# Antibody substitutions against a YdhG-like protein

The target is a YdhG-like domain-containing protein from Bacteroidota.

Target sequence: MEALENYYLNKTEPNQSCLLALRSIILNQDKDINETQKWGMPCFCYKKKIFCYLWTNKKTNEPYILMVEGKLLDFPELEEGDRKKMKVLKVNPNQDLPIKTIETILQKALEFYRI

Starting Fv, with heavy (HC) and light (LC) chains each numbered sequentially: VH: EVQLVESGGGLVQPGGSLRLSCAASGFSFRMYDMNWVRQAPGKGLEWVGEILIKALGYTTHYAESVKGRFTISRDDSKNSLYLQMNSLKTEDTAVYYCARLPKPRYISRREREKPQPWGQGTTVTVSS VL: DIVMTQTPLSLSVTPGQPASISCKSSQSLLDSKGYTYLNWVLQKPGQSPQRLIYEASNRSSGVPDRFSGSGSGTDFTLKISRVEAEDVGVYYCMQDRGLITFGQGTKLEIK

Here is the predicted structure of the unmutated complex.
Amino acid sequence: MEALENYYLNKTEPNQSCLLALRSIILNQDKDINETQKWGMPCFCYKKKIFCYLWTNKKTNEPYILMVEGKLLDFPELEEGDRKKMKVLKVNPNQDLPIKTIETILQKALEFYRI
Amino acid sequence: EVQLVESGGGLVQPGGSLRLSCAASGFSFRMYDMNWVRQAPGKGLEWVGEILIKALGYTTHYAESVKGRFTISRDDSKNSLYLQMNSLKTEDTAVYYCARLPKPRYISRREREKPQPWGQGTTVTVSS
Amino acid sequence: DIVMTQTPLSLSVTPGQPASISCKSSQSLLDSKGYTYLNWVLQKPGQSPQRLIYEASNRSSGVPDRFSGSGSGTDFTLKISRVEAEDVGVYYCMQDRGLITFGQGTKLEIK
């Protein structure tokens, strides 16, 4: 989708490269994950259920993954903030991605969607 | 309209060098891994190599038949893909295509359904 | 490298009749995430290749429904339910699980 590509292309480096790498990691977790757009941001669904969002912090523009079923996940890397159900995985765009940690969290979350 | 246009083919002697270019238009070139595929006269398709997007480090991979002799590069600011061919052999004689061949695990299902563009090809002839 | 073996290498078909092409891979094309890395590509005379089928059984947009793909693991089949004159060309299976490799091609001709 052109609007979704524009979301990624309108980001500055290093955030653009980080977001594209995260997009690739999320899509790679299961063939039934699909990307769509909601409220101007990438939305990833497992089949027809919303699984996570890929967004940037409004002040810093730093990427994060917003886990929809965050309340079911107990990882020190996930932050609740002011949310009661969702949790945030912040990603530092200036460092190598912690791919193994990200994949572990995503796979654990997917277990709840596969039931 | 999505287009890929190759150029730079020609006649070259064994041991020579040639640089192919591929101009992309009609899509966000920097978001896609890119590939070279070749076809010798009267023969089938042979993958030559790939270059990944910037987010994946512009990593390249090559078929064993060309490794060490061919180098793939890209310039995202010019929407251009390149193939530098060195130490050419007669068996490198072929039509060379650039192509967008995204793997299923790295693009959305909506994008996987779409036709994936190939260029028209440029002919390289390696002959004494 | 994953070796792709097609049979037959040549096929001559009366218009309106079905056609079937087999492709075998030297390794499984199904990964642990559920992706099947098998594609079918058609090169019509004088044209660049074009993909017909992705992920073993899904038609690319604009591909007629008389084309169908099936198979799993290492054994795959492309079927054309009723061959038409416009279907002439060379059909390749292509895997993209590892470094991309193609089958030898199957030339389809009309009797």
């Amino acid at each position: 989708m052109e609007a979704l590509e524009n979301y990624y292309l309108n980001k500055t480096e290093p955030n653009q490269s980080c977001l594209l790498a995260l997009r690739s990691i999320i899509l790679n977790q299961d063939k039934d994950i699909n990307e769509t757009q909601k409220w101007g941001m990438p939305c990833f669904c497992y089949k027809k259920k919303i699984f996570c969002y890929l967004w940037t912090n409004k002040k810093t523009n730093e990427p994060y993954i917003l886990m929809v079923e965050g309340k079911l996940l107990d990882f020190p890397e996930l932050e609740e903030g002011d949310r009661k159900k969702m949790k945030v995985l912040k990603v530092n765009p200036n460092q190598d991605l912690p791919i193994k940690t990200i994949e572990t969290i995503l796979q654990k979350a997917l277990e709840f969607y596969r039931i | 309209e999505v287009q890929l246009v190759e150029s730079g083919g020609g006649l070259v002697q064994p041991g020579g060098s040639l640089r192919l270019s591929c101009a992309a238009s009609g899509f966000s070139f920097r978001m896609y891994d890119m590939n070279w595929v070749r076809q010798a006269p009267g023969k089938g398709l042979e993958w030559v190599g790939e270059i990944l997007i910037k987010a994946l480090g512009y990593t390249t991979h090559y078929a064993e038949s060309v490794k060490g002799r061919f180098t793939i590069s890209r310039d995202d600011s010019k929407n251009s893909l390149y193939l530098q061919m060195n130490s050419l052999k007669t068996e490198d004689t072929a039509v060379y295509y650039c192509a967008r061949l995204p793997k299923p695990r790295y693009i959305s299902r909506r994008e996987r359904e779409k036709p994936q563009p190939w260029g028209q090809g440029t002919t390289v002839t390696v002959s004494s | 490298d994953i070796v792709m073996t097609q049979t037959p290498l040549s096929l001559s078909v009366t218009p309106g009749q079905p056609a079937s092409i087999s492709c075998k891979s030297s390794q499984s094309l199904l990964d642990s995430k559920g992706y099947t890395y098998l594609n079918w590509v058609l090169q019509k005379p004088g044209q660049s290749p074009q993909r017909l089928i992705y992920e073993a059984s899904n038609r690319s947009s604009g591909v007629p429904d008389r084309f169908s793909g099936s198979g799993s693991g290492t054994d795959f089949t492309l079927k054309i339910s009723r061959v038409e004159a416009e279907d002439v060309g060379v059909y390749y299976c292509m895997q993209d699980r590892g470094l991309i490799t193609f089958g030898q091609g199957t030339k389809l001709e009309i009797k």

Every structure and effect described here is a computed prediction rather than a measurement.

## CDR-H1 and CDR-H2 against the helices

Were the binder to take on HC Tyr32Asn, the predicted result would be weaker binding. The tyrosine, in CDR-H1, hydrogen-bonds to target Glu5. Asparagine may be too short to do the same, but this candidate cannot be placed reliably on the target, so its contacts are unknown. The starting design remains the baseline.

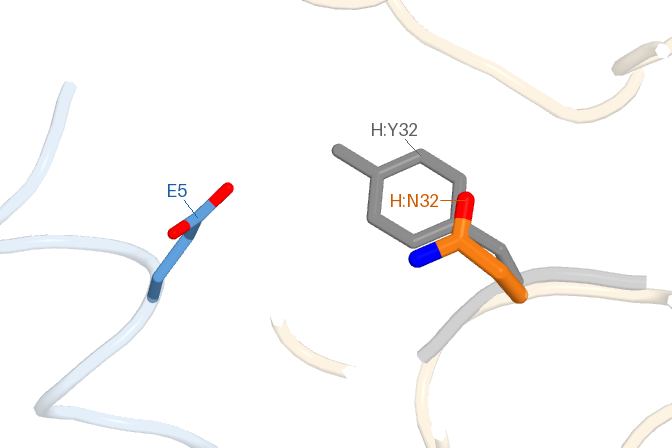
HC Tyr32Asn beside target Glu5, with the old side chain in gray, the new in orange and the target in blue. In every panel, a dashed line is a polar contact in that particular model; the description keeps to bonds found in a majority of the models.

The HC Leu56Phe mutant should bind more avidly than the baseline. Leucine at this CDR-H2 position makes no consistent contact, whereas phenylalanine lies against target Ala21 and Ser24, and HC Lys54 gains packing with target Glu13. Two small residues a helical turn apart plausibly offer a shallow shelf for the ring. The substitution is carried forward.

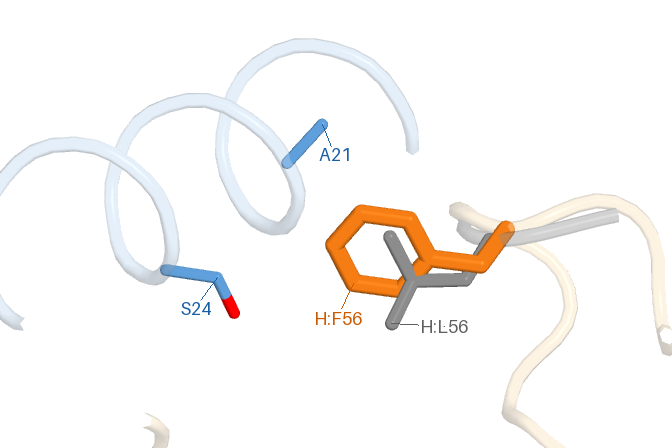
HC Leu56Phe with target Ala21 and Ser24.

## CDR-L1 at the end of a helix

LC Tyr35Phe against the baseline: much stronger predicted binding. Tyrosine hydrogen-bonds to the backbone of target Leu27 and Asp30 and rests against Asp30 and Lys31. Phenylalanine gives up those bonds, keeps the packing and extends it to target Asn28. The hydroxyl's bonds may not repay the cost of stripping away its water, and the ring may settle better without it. Phe35 joins the baseline.

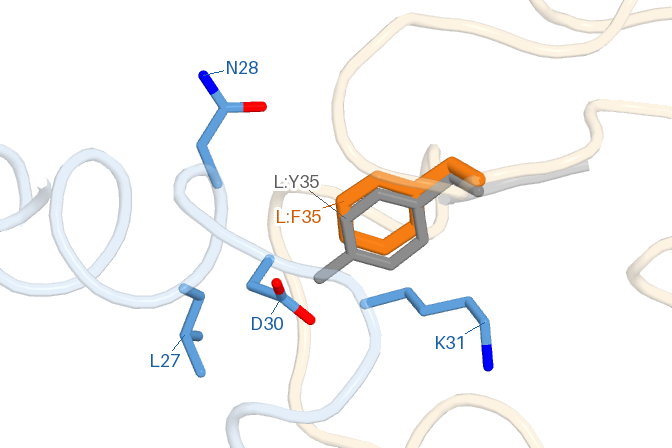
LC Tyr35Phe with target Leu27, Asn28, Asp30 and Lys31.

With LC Lys33Arg, modelled binding stays about the same. Lysine leans on target Gln29 and shares a backbone-to-backbone hydrogen bond with target Lys31. Arginine keeps both and adds hydrogen bonds to target Gln29 and the Asn28 backbone. These may simply replace bonds to water, and lysine stays.

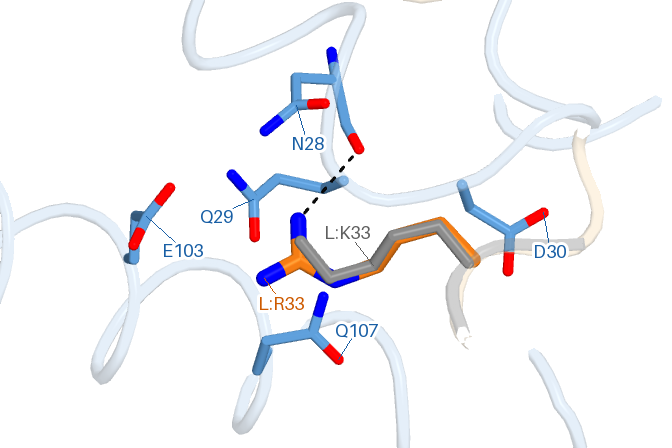
LC Lys33Arg with target Asn28, Gln29 and Asp30.

## Along the target from Ser17 to Lys31

For binding to the target, HC Ala55Gly is predicted to matter little. Alanine in CDR-H2 sits against target Ser17, while glycine only grazes target Ser17, Ala21 and Leu97. HC Arg30, Met31 and Lys54 gain contacts with target Gln16, Leu20 and Ser17, respectively, and HC Arg109 loses its packing with target Asn34. The shifts may offset the missing methyl group. Alanine is retained.

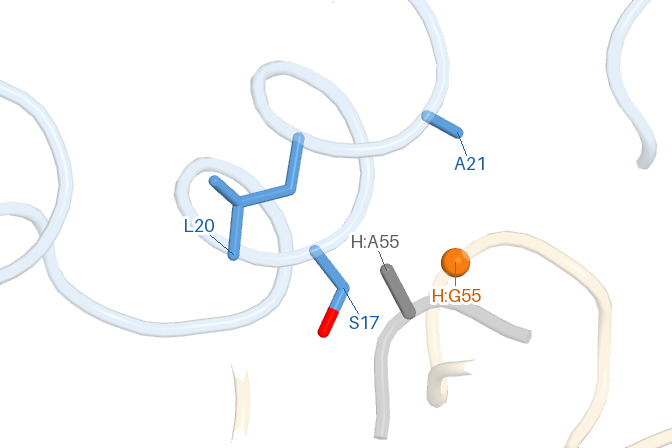
HC Ala55Gly with target Ser17, Leu20 and Ala21.

If HC Arg105Gly is tested, it should come out ahead of the baseline. This CDR-H3 arginine meets target Asn28 through both packing and a bond between backbones. Glycine keeps only the bond, and HC Arg109 again stops packing against target Asn34. Lost contacts do not explain a gain, though glycine might ease loop strain or avoid the cost of immobilizing a long, charged side chain. Gly105 is adopted.

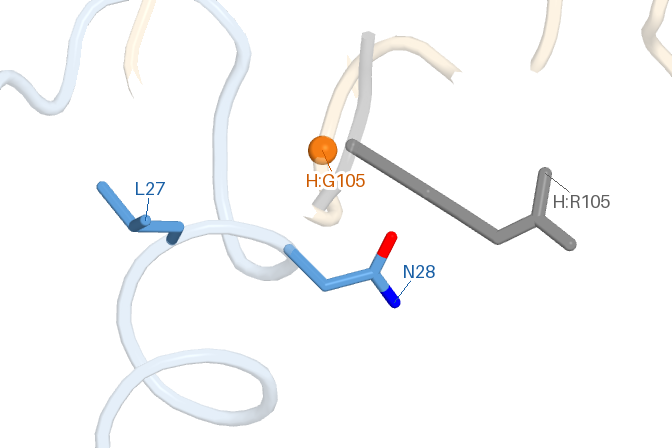
HC Arg105Gly with target Leu27 and Asn28.

Were the binder to carry LC Lys33His, little change in binding would be expected. Histidine preserves the contacts with target Gln29 and Lys31 and, like arginine, bonds to the target Asn28 backbone. Elsewhere, HC Glu111 loses a salt bridge with target Arg23. The baseline keeps lysine.

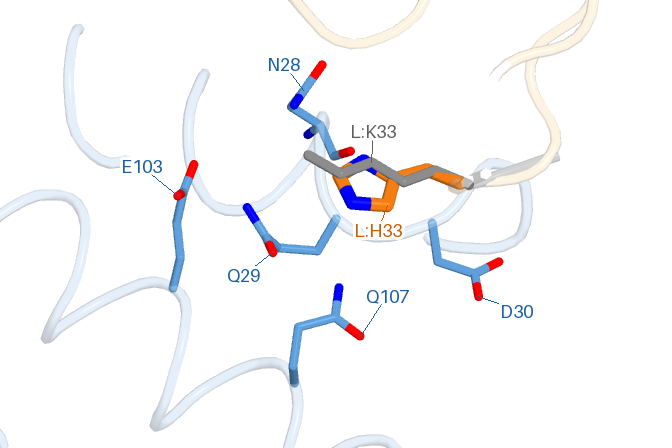
LC Lys33His with target Asn28, Gln29 and Asp30.

The LC Lys33Tyr mutant is predicted to bind less avidly than the baseline. Tyrosine holds the same contacts with target Gln29 and Lys31, and HC Glu111 gains packing with target Met1, so the contacts leave the decline unexplained. Since histidine is tolerated, a ring as such is unlikely to be the problem. The candidate is set aside.

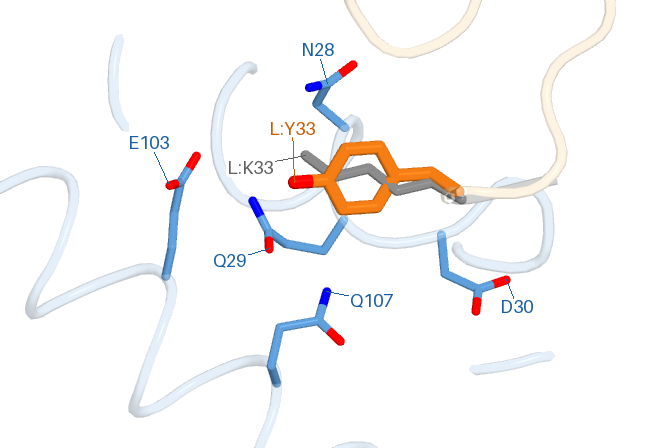
LC Lys33Tyr with target Asn28, Gln29 and Asp30.

## CDR-H1 around target Glu5

HC Met31Lys against the baseline: far weaker in the prediction. Methionine nestles against target Glu5, Tyr8 and Leu9. Lysine loses Tyr8 and brings its positive charge close to target Arg23. The bond from HC Tyr32 to target Glu5 disappears, as does the packing of HC Ile53 against target Leu20. Charge in a largely nonpolar patch probably costs much more than is saved when HC Glu111 stops crowding the like charge of target Glu5. Methionine stays.

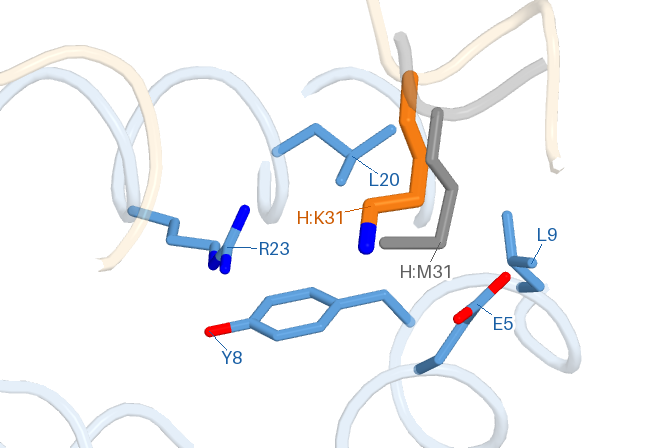
HC Met31Lys with target Glu5, Tyr8, Leu9, Leu20 and Arg23.

With HC Ser28Thr, computed binding deteriorates. Serine hydrogen-bonds to target Glu5, but threonine rests on target Leu9 instead. HC Tyr32 also loses its bond to target Glu5, while HC Met31 and Ile53 lose contact with target Tyr8 and Leu20, respectively. One extra methyl group seems enough to disturb the seating of the loop, and serine is kept.

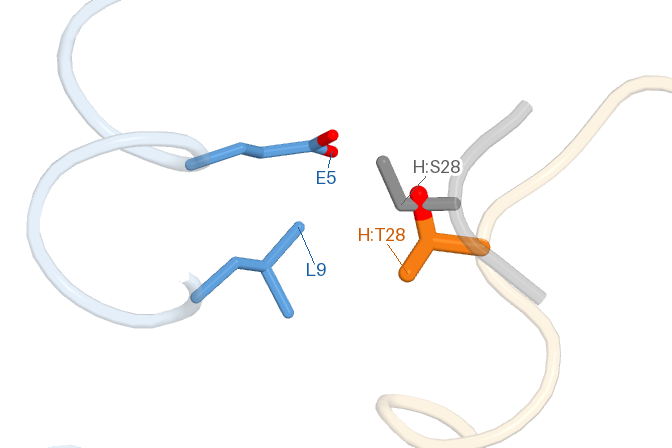
HC Ser28Thr with target Glu5 and Leu9.

## CDR-H3 and neighboring CDR-L1

For binding, HC Arg109Ile is expected to be inconsequential. Arginine hydrogen-bonds to the target Lys31 backbone. Isoleucine instead lies against target Asn34 and bonds to it through its own backbone. This looks like an even exchange along one target loop, and arginine remains.

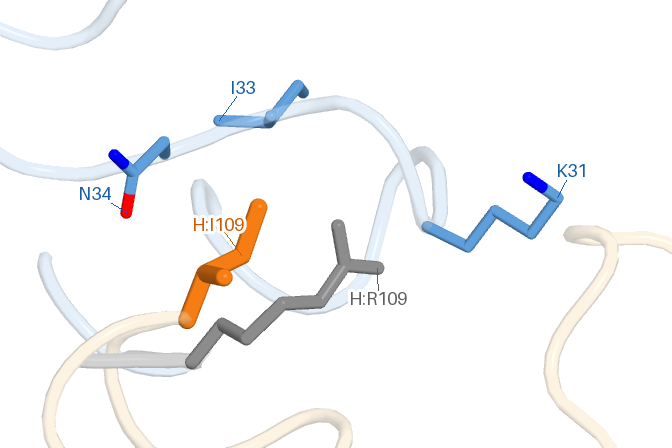
HC Arg109Ile with target Lys31, Ile33 and Asn34.

If tested, HC Ser108Ile should fall far behind the baseline. Serine only brushes target Leu27 and Glu35. Isoleucine presses against target Met1 and Glu35, and HC Tyr106 gains packing with target Asn28. However, HC Ile53 loses target Leu20, and the salt bridge from HC Glu111 to target Arg23 breaks. The branched side chain may act as a wedge, making local contacts while displacing others. Serine stays.

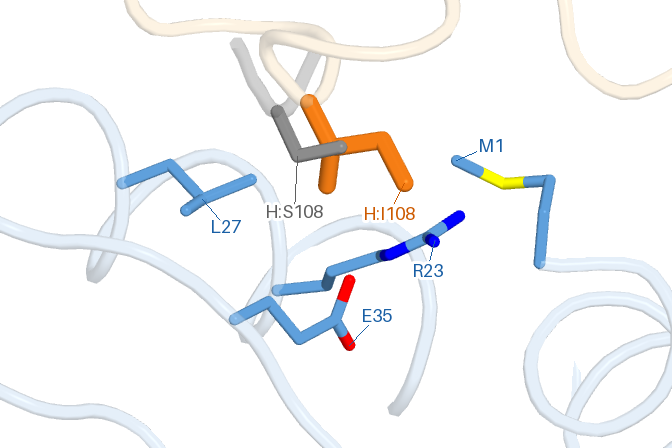
HC Ser108Ile with target Met1, Arg23, Leu27 and Glu35.

Were the binder to take on HC Tyr106Thr, predicted binding would improve. Both residues merely skim target Ser24 and Leu27, so the contacts offer no explanation. A smaller side chain may simply suit the loop's bound shape. Thr106 enters the baseline.

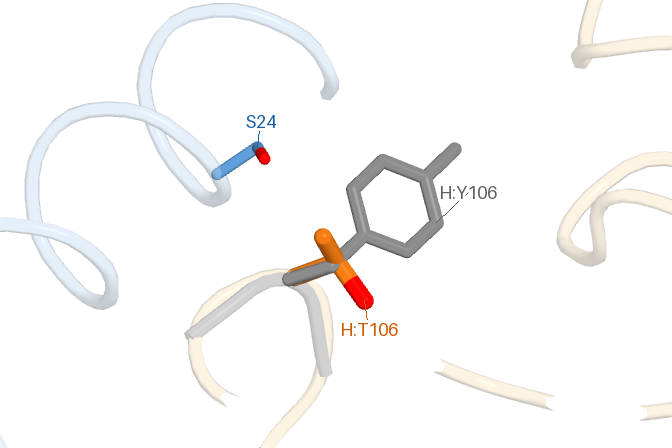
HC Tyr106Thr with target Ser24.

On this updated background, the LC Lys33Arg mutant should bind much as the baseline does. It retains lysine's contacts with target Gln29 and Lys31, and adds hydrogen bonds to the backbone and side chain of target Asn28 and a salt bridge with target Glu103. Competition from water may again cancel the benefit. Lysine is retained.

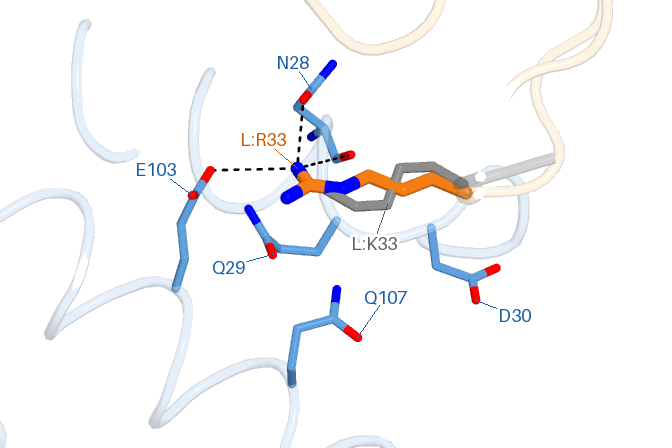
LC Lys33Arg with target Asn28, Gln29 and Glu103.

HC Arg110Lys against the baseline: roughly equivalent, as modelled. Either side chain lies against target Met1, which suggests that the contact depends on the aliphatic stem they share more than on the shape of the charged tip. Arginine stays.

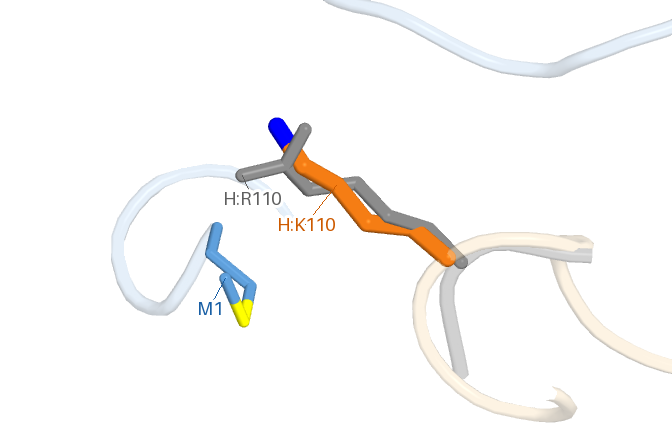
HC Arg110Lys with target Met1.

With HC Glu111Gln, predicted binding is essentially unchanged. Glutamate sits near the like charge of target Glu5, whereas neutral glutamine makes only a glancing contact there, and HC Arg109 gains a hydrogen bond to target Asn34. The repulsion may be too well screened by solvent to matter. The substitution is not carried forward.

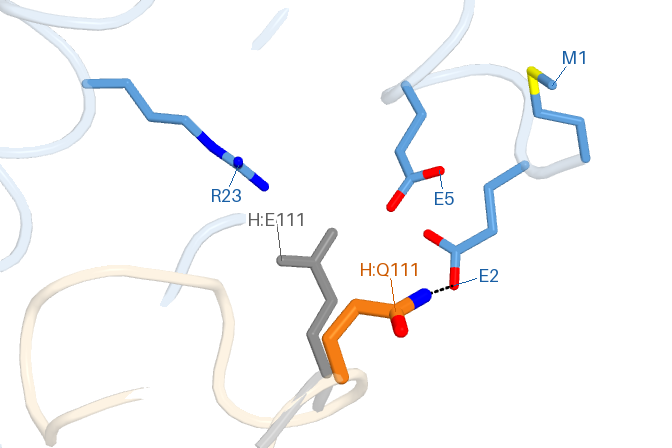
HC Glu111Gln with target Met1, Glu2, Glu5 and Arg23.

## The whole interface

The best design combines HC Leu56Phe, Arg105Gly and Tyr106Thr with LC Tyr35Phe. It is predicted to bind far better than the start, and its interface is modelled with confidence.

Final sequence: VH: EVQLVESGGGLVQPGGSLRLSCAASGFSFRMYDMNWVRQAPGKGLEWVGEILIKAFGYTTHYAESVKGRFTISRDDSKNSLYLQMNSLKTEDTAVYYCARLPKPGTISRREREKPQPWGQGTTVTVSS VL: DIVMTQTPLSLSVTPGQPASISCKSSQSLLDSKGFTYLNWVLQKPGQSPQRLIYEASNRSSGVPDRFSGSGSGTDFTLKISRVEAEDVGVYYCMQDRGLITFGQGTKLEIK

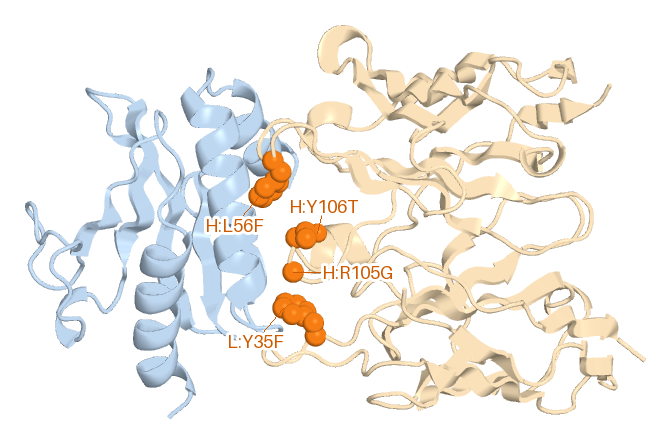
The final complex, with the target in pale blue, the binder in pale orange and the side chains that differ from the start as orange spheres.

The predictions favor nonpolar side chains at three sites: HC Met31 against target Glu5, Tyr8 and Leu9, HC Phe56 over target Ala21 and Ser24, and LC Phe35 against target Asn28, Asp30 and Lys31. They also favor keeping HC Ser28 and Tyr32 as hydrogen-bond partners for target Glu5. In CDR-H2, HC Lys54 pairs with target Glu13, and HC Ile53 covers target Leu20, a contact lost in several poorer candidates. In CDR-H3, the preference is for small residues, with glycine at HC 105, threonine at 106 and serine at 108.

The same predictions argue most strongly against lysine at HC 31, branched bulk at HC 108 and a ring hydroxyl at LC 35, and also against threonine at HC 28, asparagine at HC 32 and tyrosine at LC 33. HC 55 and 109 to 111 tolerate the substitutions tried, and extra polar bonds from LC 33 bring no clear benefit. A new contact is therefore best judged together with its effect on how the other loops sit against the target's helices.